# Recognition of a bacterial HIT protein by a nanobody

The target is a bacterial histidine triad (HIT) protein.

Target sequence: MPSIFTKIINREIPAHIVAEDEQHIAFLDIMPLVKGHVLVVPKEEVDYIYDLDDELYASLHLFAKKVAKAQESVIKCTRIGVAVIGLEVPHVHIHLVPLRSMDDINFSRPKLQLEPSEMEEIASKIKLAFDQGN

Starting nanobody, numbered sequentially along the chain: QVQLVESGGGMVQPGGSLRLSCAASGFTLGRYDMHWVRRAPGKGPEWVSTIFGYGGILSYADSVEGRFTISRDNAKNTLYLQMNSLKPEDTALYYCAKEDRDNRRPTEYYWGQGTQVTVSS

In silico complex, binder last:
């Protein structure tokens, strides 16, 4: 069965998309650790990140870097934290988390519950920054 | 050990309603993607609906959207399928399924024995 991220890619499930190209998509995590928490996802449905072919693996990380630069330009933070876990959704995704402290990238903490309008505002700012940066 | 037990099937007239249940044991149901799949006589399996562990997001096959509602009760560790406006083409053996996420190898599914739904005019 297709993953939830494949359904987002196919527009079967709505998401707050911040960036997209031919092979990749980025959208806000609906279970965010902090405001501006983004998932970067290859359009090809592969469960384990180290099963990606080398070219897609490399391009995914370069795409994630562009997204991170957009996030840091609009979200007040010290830096963007990066994590790959993969135990929740069987579709490769890179977490990009705006950090102000070590505890901001703590997946055991309760996730934020943001209003859809606030999520869309955040996504629009990141998307504008991404589009302007390349 | 993972176990799934479906119930709530039966015979119903077209336009009627049924509520299927899937009692889960051996795992925490709310942490996993859970599916309803049906198998009509002489046909292969057809995906019906999913409730994702991620965010509790709901998804439906086009053929059932608007008529069926998937839900769960995490306290009872039970998955549900509310089926309204039933049609003869909904006649099938209905299964709940859990994806096996503890295995990096090809995805496997745990299945119940199924519950029969018959819609006859």
């Amino acid at each position: 069965m297709p993953s939830i991220f494949t359904k987002i890619i196919n527009r079967e499930i709505p998401a707050h998309i911040v960036a997209e190209d031919e092979q990749h998509i980025a959208f806000l995590d609906i279970m965010p650790l902090v405001k501006g928490h983004v998932l970067v996802v290859p359009k090809e449905e592969v469960d384990y990140i180290y099963d990606l072919d080398d070219e897609l693996y490399a391009s995914l990380h370069l795409f994630a870097k562009k997204v991170a630069k957009a996030q840091e330009s609009v979200i007040k933070c010290t830096r963007i934290g990066v994590a790959v876990i993969g135990l929740e959704v069987p579709h490769v995704h890179i977490h990009l988390v705006p950090l102000r402290s070590m505890d901001d990238i703590n997946f055991s903490r309760p996730k934020l519950q943001l209003e859809p309008s606030e999520m869309e505002e955040i996504a629009s700012k990141i998307k504008l920054a991404f589009d302007q940066g390349n | 050990q993972v176990q799934l037990v479906e119930s709530g099937g039966g015979m119903v007239q077209p336009g009627g309603s049924l509520r299927l249940s899937c009692a889960a044991s051996g795992f925490t149901l709310g942490r996993y993607d859970m599916h309803w799949v049906r198998r009509a006589p002489g046909k292969g399996p057809e995906w019906v609906s999913t409730i994702f562990g991620y965010g509790g997001i709901l998804s439906y096959a086009d053929s059932v959207e608007g008529r069926f509602t998937i839900s769960r009760d995490n306290a009872k560790n039970t998955l549900y399928l509310q089926m309204n406006s039933l049609k003869p083409e909904d006649t099938a053996l209905y299964y709940c399924a859990k994806e096996d996420r503890d295995n990096r190898r090809p995805t496997e599914y745990y299945w119940g024995q199924g519950t029969q739904v018959t819609v006859s005019s």

Every structure and every effect on binding described here comes from computational prediction, and none has been measured.

## CDR2 and the target's N-terminal helix

Round 1 changes the nanobody's phenylalanine 52 to leucine. This CDR2 residue lies against Ile4 and Lys7 in a target helix. The modelled interface deteriorates sharply, so the starting design remains the parent, the best design so far and the basis for the next edit. The variant cannot be placed reliably on the target, but leucine plausibly lacks the broad, flat surface needed to cover these side chains.

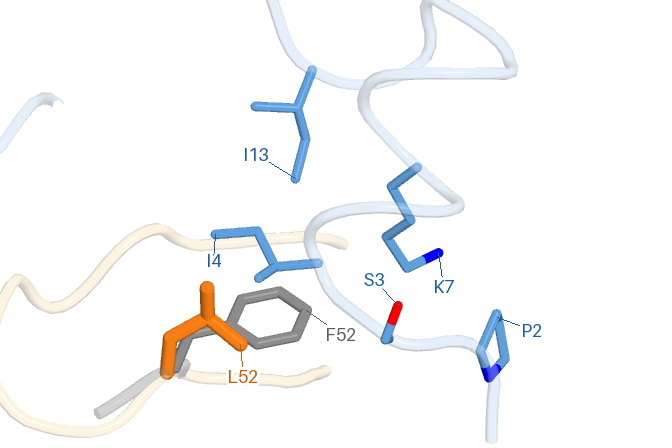
Phenylalanine 52 to leucine, overlaid on the parent's pose near target Ile4 and Lys7, with the old side chain gray, the new one orange and target residues blue. Throughout, dashed lines are the polar contacts of just the one model drawn; only those that persist from model to model count as bonds in the text.

Round 2 combines phenylalanine 52 to tryptophan, at the same helix, with arginine 101 to methionine in CDR3, where the arginine touches target Pro90. The variant ranks worse and is set aside. Its pose is again uncertain. A larger ring may fit poorly or the lost charge may matter, but the two effects cannot be separated.

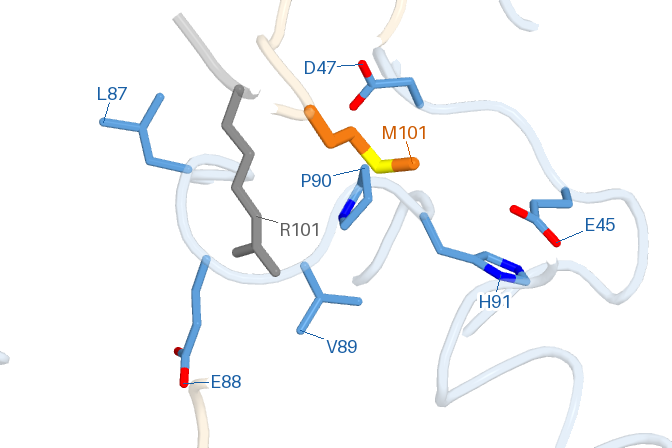
Arginine 101 to methionine, overlaid on the parent's pose near target Asp47, Leu87 and Pro90.

## The loops facing target Glu45, Asp47 and Glu88

In round 3 the edit is glutamate 99 to arginine, at a CDR3 position that only grazes target Met1 and Pro90. The predicted effect is positive, and the variant becomes the parent. Arg99 rests against Pro90, while elsewhere the nanobody's Val37 reaches target Met1, Tyr54 reaches target Leu39, and Arg101 hydrogen-bonds to the target backbone at Leu87. With the target's Glu45 and Asp47 nearby, reversing the charge probably turns repulsion into attraction.

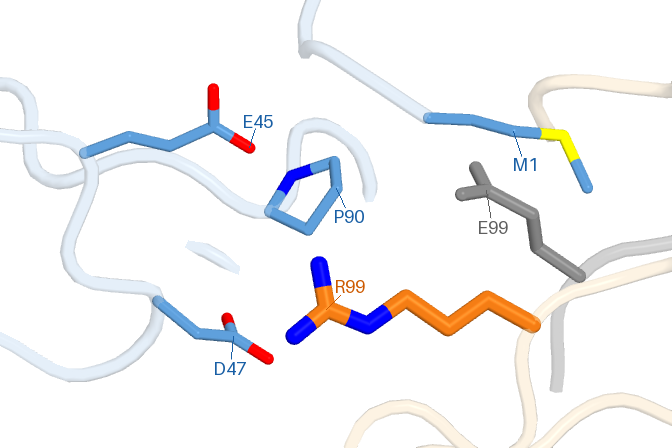
Glutamate 99 to arginine, with target Met1, Glu45, Asp47 and Pro90.

Round 4 pairs glycine 53 to alanine in CDR2 with proline 106 to lysine in CDR3. Neither original residue has a consistent partner on the target. The modelled interface improves, and both edits pass into the parent. Ala53 meets target Glu88, perhaps filling a small gap with its methyl group, while Lys106 stays unengaged. Contacts seen in the starting design also return: Arg104 with target Tyr48 and Asp51, and Tyr109 with the backbone of target Met1. This round alone cannot assign the gain to either edit.

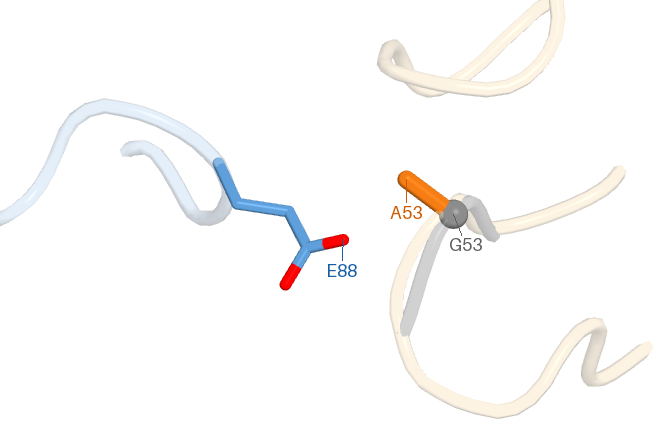
Glycine 53 to alanine, beside target Glu88.

Round 5 changes arginine 99 to glutamate and arginine 105 to glycine. In the current parent, Arg99 forms salt bridges with target Glu45 and Asp47 and touches Pro90, whereas Arg105 makes no lasting contact. By the model, the variant is far less likely to bind, and the parent stands. No dependable pose emerges. An acid facing the acidic patch is the likely problem, although glycine may also loosen CDR3.

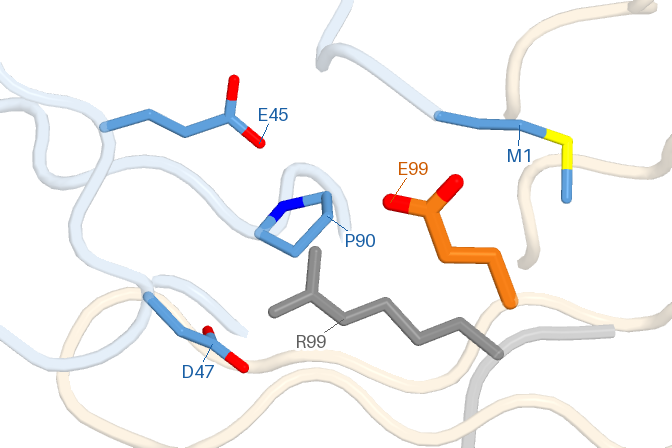
Arginine 99 to glutamate, overlaid on the parent's pose near target Glu45, Asp47 and Pro90.

Round 6 takes aspartate 100 to asparagine, at a CDR3 position with no regular target contact. The ranking is essentially unchanged, and the edit is not kept. Asn100 is equally unengaged, which suggests that removing a negative charge does little unless the side chain faces the target.

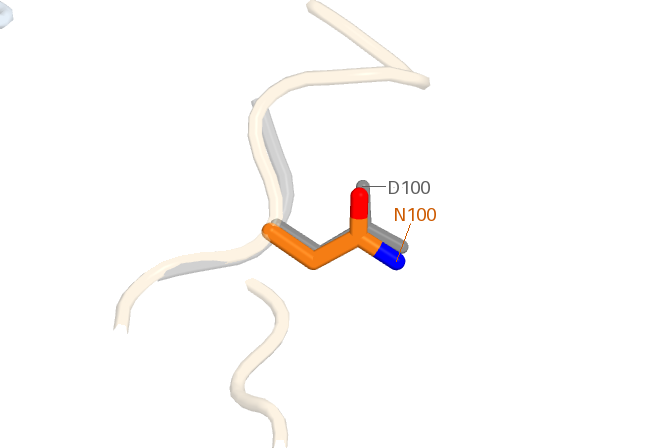
Aspartate 100 to asparagine, with no target residue close enough to draw.

## CDR1 and the target loop around Pro90

Round 7 joins tyrosine 32 to leucine with arginine 101 to tryptophan. Tyr32, in CDR1, has no stable target contact. Arg101 forms a salt bridge with target Asp47, hydrogen-bonds to the backbone of Gly86 and Leu87, and lies against Pro90. The pair ranks far worse and is dropped. Trp101 touches target Leu87 and Glu88 but makes none of the polar bonds, and Leu32 remains free of the target. The nanobody's Arg99 also loses target Glu45, and Ile57 loses target Ile30. Aromatic bulk seems a poor substitute for arginine's charge and hydrogen-bond donors, though the CDR1 edit may contribute.

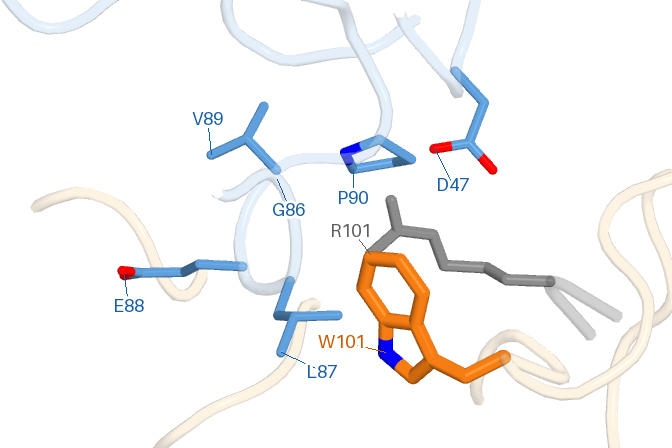
Arginine 101 to tryptophan, with target Asp47 and the loop from Gly86 to Pro90.

Round 8 changes aspartate 33 to methionine, where the aspartate just brushes target Pro90. The predicted effect is strongly negative, so Asp33 stays. The variant has no well-defined pose, and so faint an original contact does not explain the result. The longer side chain may simply lack room.

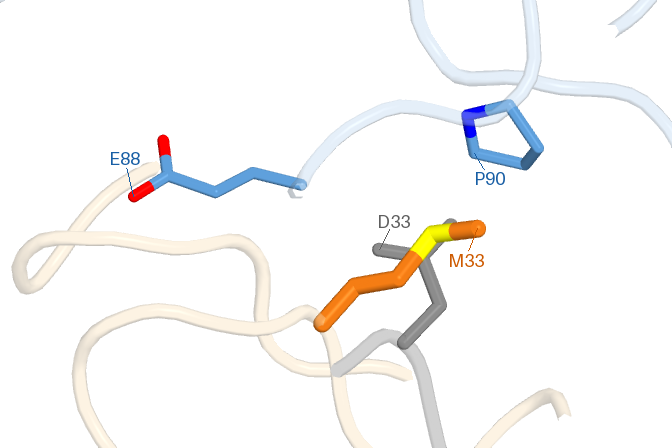
Aspartate 33 to methionine, near target Glu88 and Pro90.

Round 9 changes arginine 31 to asparagine, where the arginine makes only glancing contact with target Glu88. The variant ranks better and takes over as parent. Asn31 has no persistent target partner, so the contacts leave the gain unexplained.

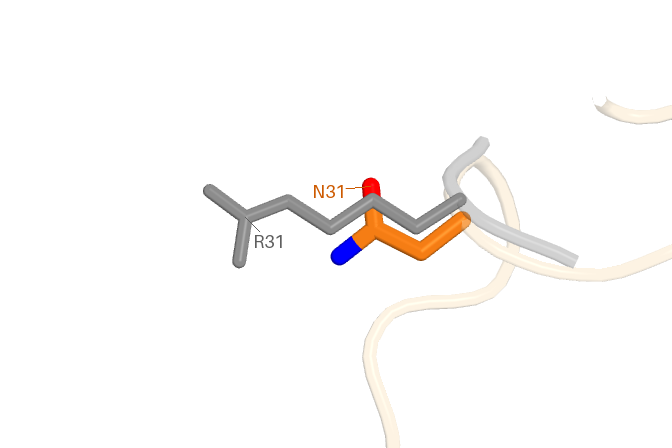
Arginine 31 to asparagine, with no target residue near enough to show.

## Polar groups in CDR2 and CDR3

Round 10 tests tyrosine 54 to phenylalanine. The CDR2 tyrosine nestles among target Ile4, Phe5, Asp29, Ile30, Leu39 and Val89, and hydrogen-bonds to Asp29 and the backbone of Ile30. The modelled interface deteriorates, and the tyrosine is retained. Phe54 keeps the same packing partners but loses the hydrogen bonds, implying that the hydroxyl is useful even in this largely hydrophobic pocket.

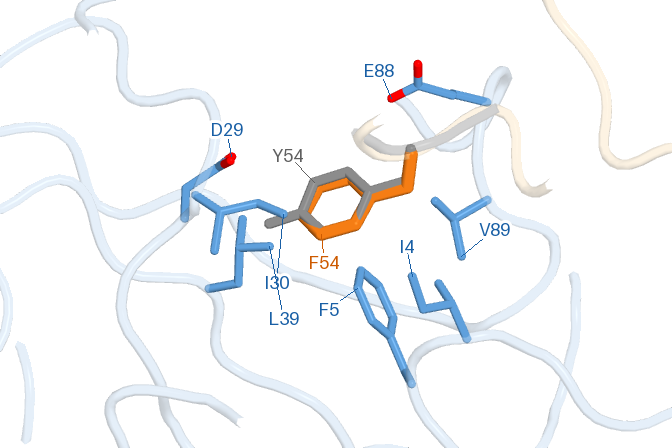
Tyrosine 54 to phenylalanine, among target Ile4, Phe5, Asp29, Ile30, Leu39 and Val89.

Round 11 changes arginine 99 to glutamate on its own, at the position that bridges to target Glu45 and Asp47 and touches Pro90. This variant ranks far below the parent and is discarded. Glu99 merely skims target Met1. The nanobody's Arg101 also loses its salt bridge to Asp47, while Val37 and Phe52 part from target Met1 and Ser3, respectively. As round 3 suggests, charge matching here probably helps seat the wider interface.

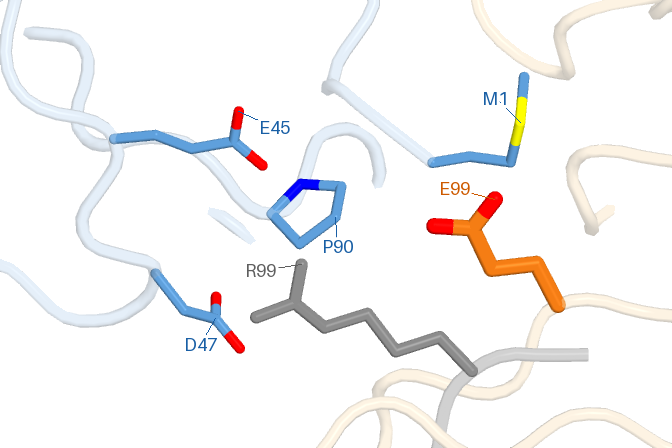
Arginine 99 to glutamate, with target Met1, Glu45, Asp47 and Pro90.

Round 12 combines histidine 35 to tyrosine with arginine 101 to phenylalanine. His35, in CDR1, touches target Met1, and Arg101 links target Asp47 to the loop around Pro90. Binding becomes much less likely, by the model, and neither edit is kept. Tyr35 still meets Met1, but Phe101 retains only Pro90. Phe52 also loses target Ser3, and Arg99 loses target Glu45. The missing polar bonds are a plausible cause, though either edit could be responsible.

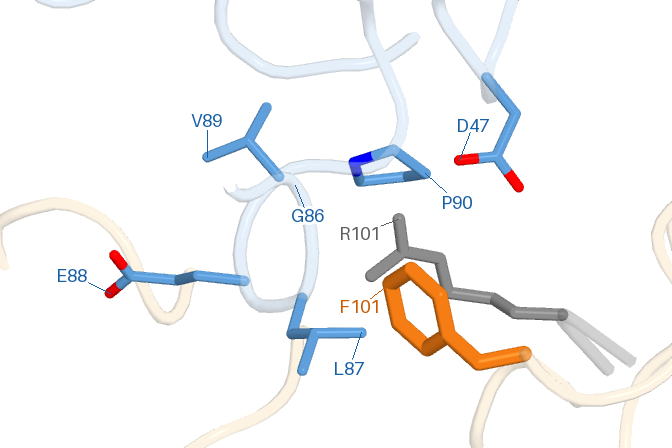
Arginine 101 to phenylalanine in the paired variant, with target Asp47, Gly86, Leu87 and Pro90.

Round 13 isolates arginine 101 to phenylalanine, starting from the same contacts. The modelled interface deteriorates markedly, leaving the parent in place. Phe101 again touches only target Pro90, and the links from Arg99 to target Glu45 and from Ile57 to target Ile30 disappear. This edit alone is enough for a large loss, probably because a phenyl ring can neither pair with an acid nor donate hydrogen bonds to the backbone.

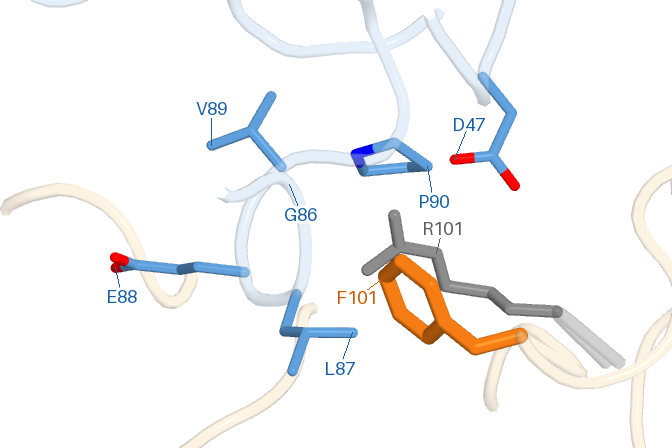
Arginine 101 to phenylalanine alone, with target Asp47, Gly86, Leu87 and Pro90.

## Packing at target Met1 and Glu88

Round 14 changes histidine 35 to arginine, at the contact with target Met1. The predicted effect is large and negative, and His35 stays. Arg35 still touches Met1, so no lost contact accounts for the result. A long, charged side chain may be hard to accommodate beside the methionine.

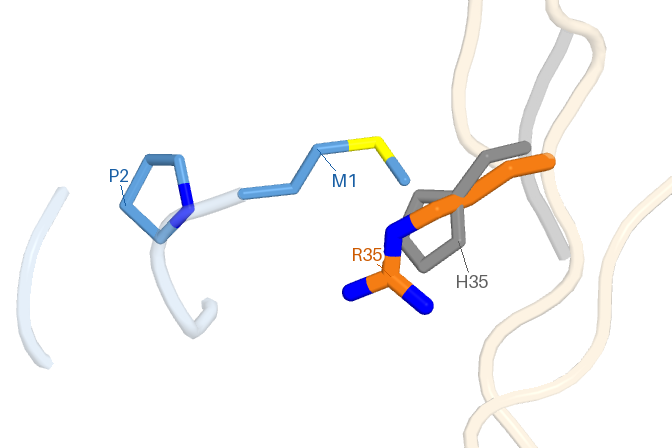
Histidine 35 to arginine, near target Met1 and Pro2.

Round 15 takes alanine 53 to glycine, where the alanine rests against target Glu88. The variant ranks worse, and the parent is retained. Gly53 makes no consistent contact, supporting a contribution from alanine in round 4, whether through packing or a stiffer CDR2.

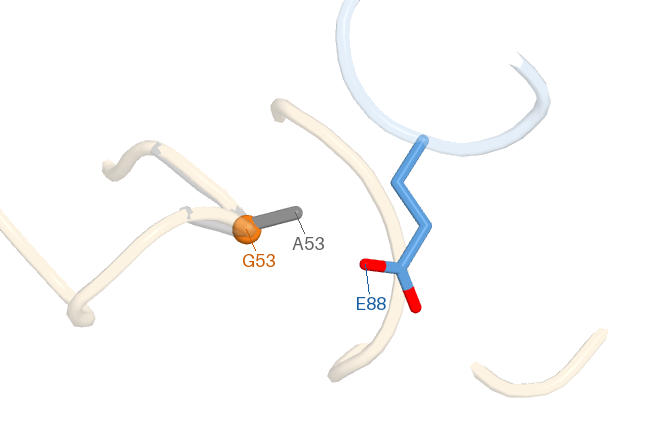
Alanine 53 to glycine, beside target Glu88.

## The interface as a whole

The best design comes from round 9 and carries arginine 31 to asparagine, glycine 53 to alanine, glutamate 99 to arginine and proline 106 to lysine. It ranks far better than the start, although its interface is predicted with only moderate confidence.

Best design: QVQLVESGGGMVQPGGSLRLSCAASGFTLGNYDMHWVRRAPGKGPEWVSTIFAYGGILSYADSVEGRFTISRDNAKNTLYLQMNSLKPEDTALYYCAKRDRDNRRKTEYYWGQGTQVTVSS

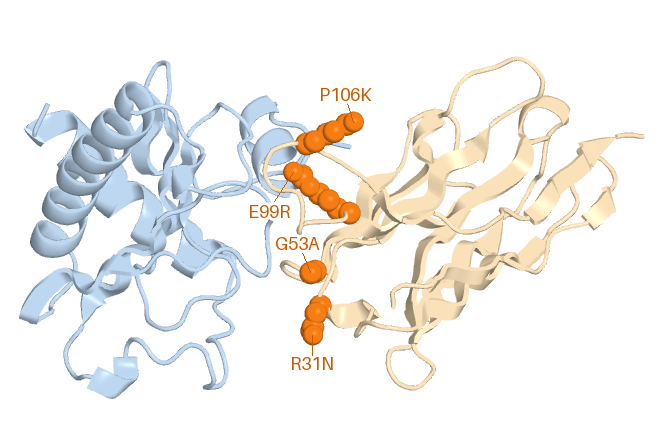
The final complex, with the target pale blue, the nanobody pale orange and side chains that differ from the start as orange spheres.

Against this target, the predictions favor arginines at nanobody positions 99 and 101, facing the target's acidic Glu45 and Asp47, with Arg101 also bonding to the backbone at Gly86 and Leu87. In CDR2 they favor phenylalanine at 52 against the N-terminal helix, alanine at 53 against target Glu88, and tyrosine at 54, which supplies both packing and hydrogen bonds. His35, with framework Val37 and Trp47, covers target Met1. Asparagine is preferred to arginine at 31 for unclear reasons, and Lys106 is never tested alone.

The predictions argue against an acid at 99, a hydrophobic replacement at 101, leucine at 52, methionine at 33 and arginine at 35. They also disfavor trimming away the methyl at 53 or the hydroxyl at 54.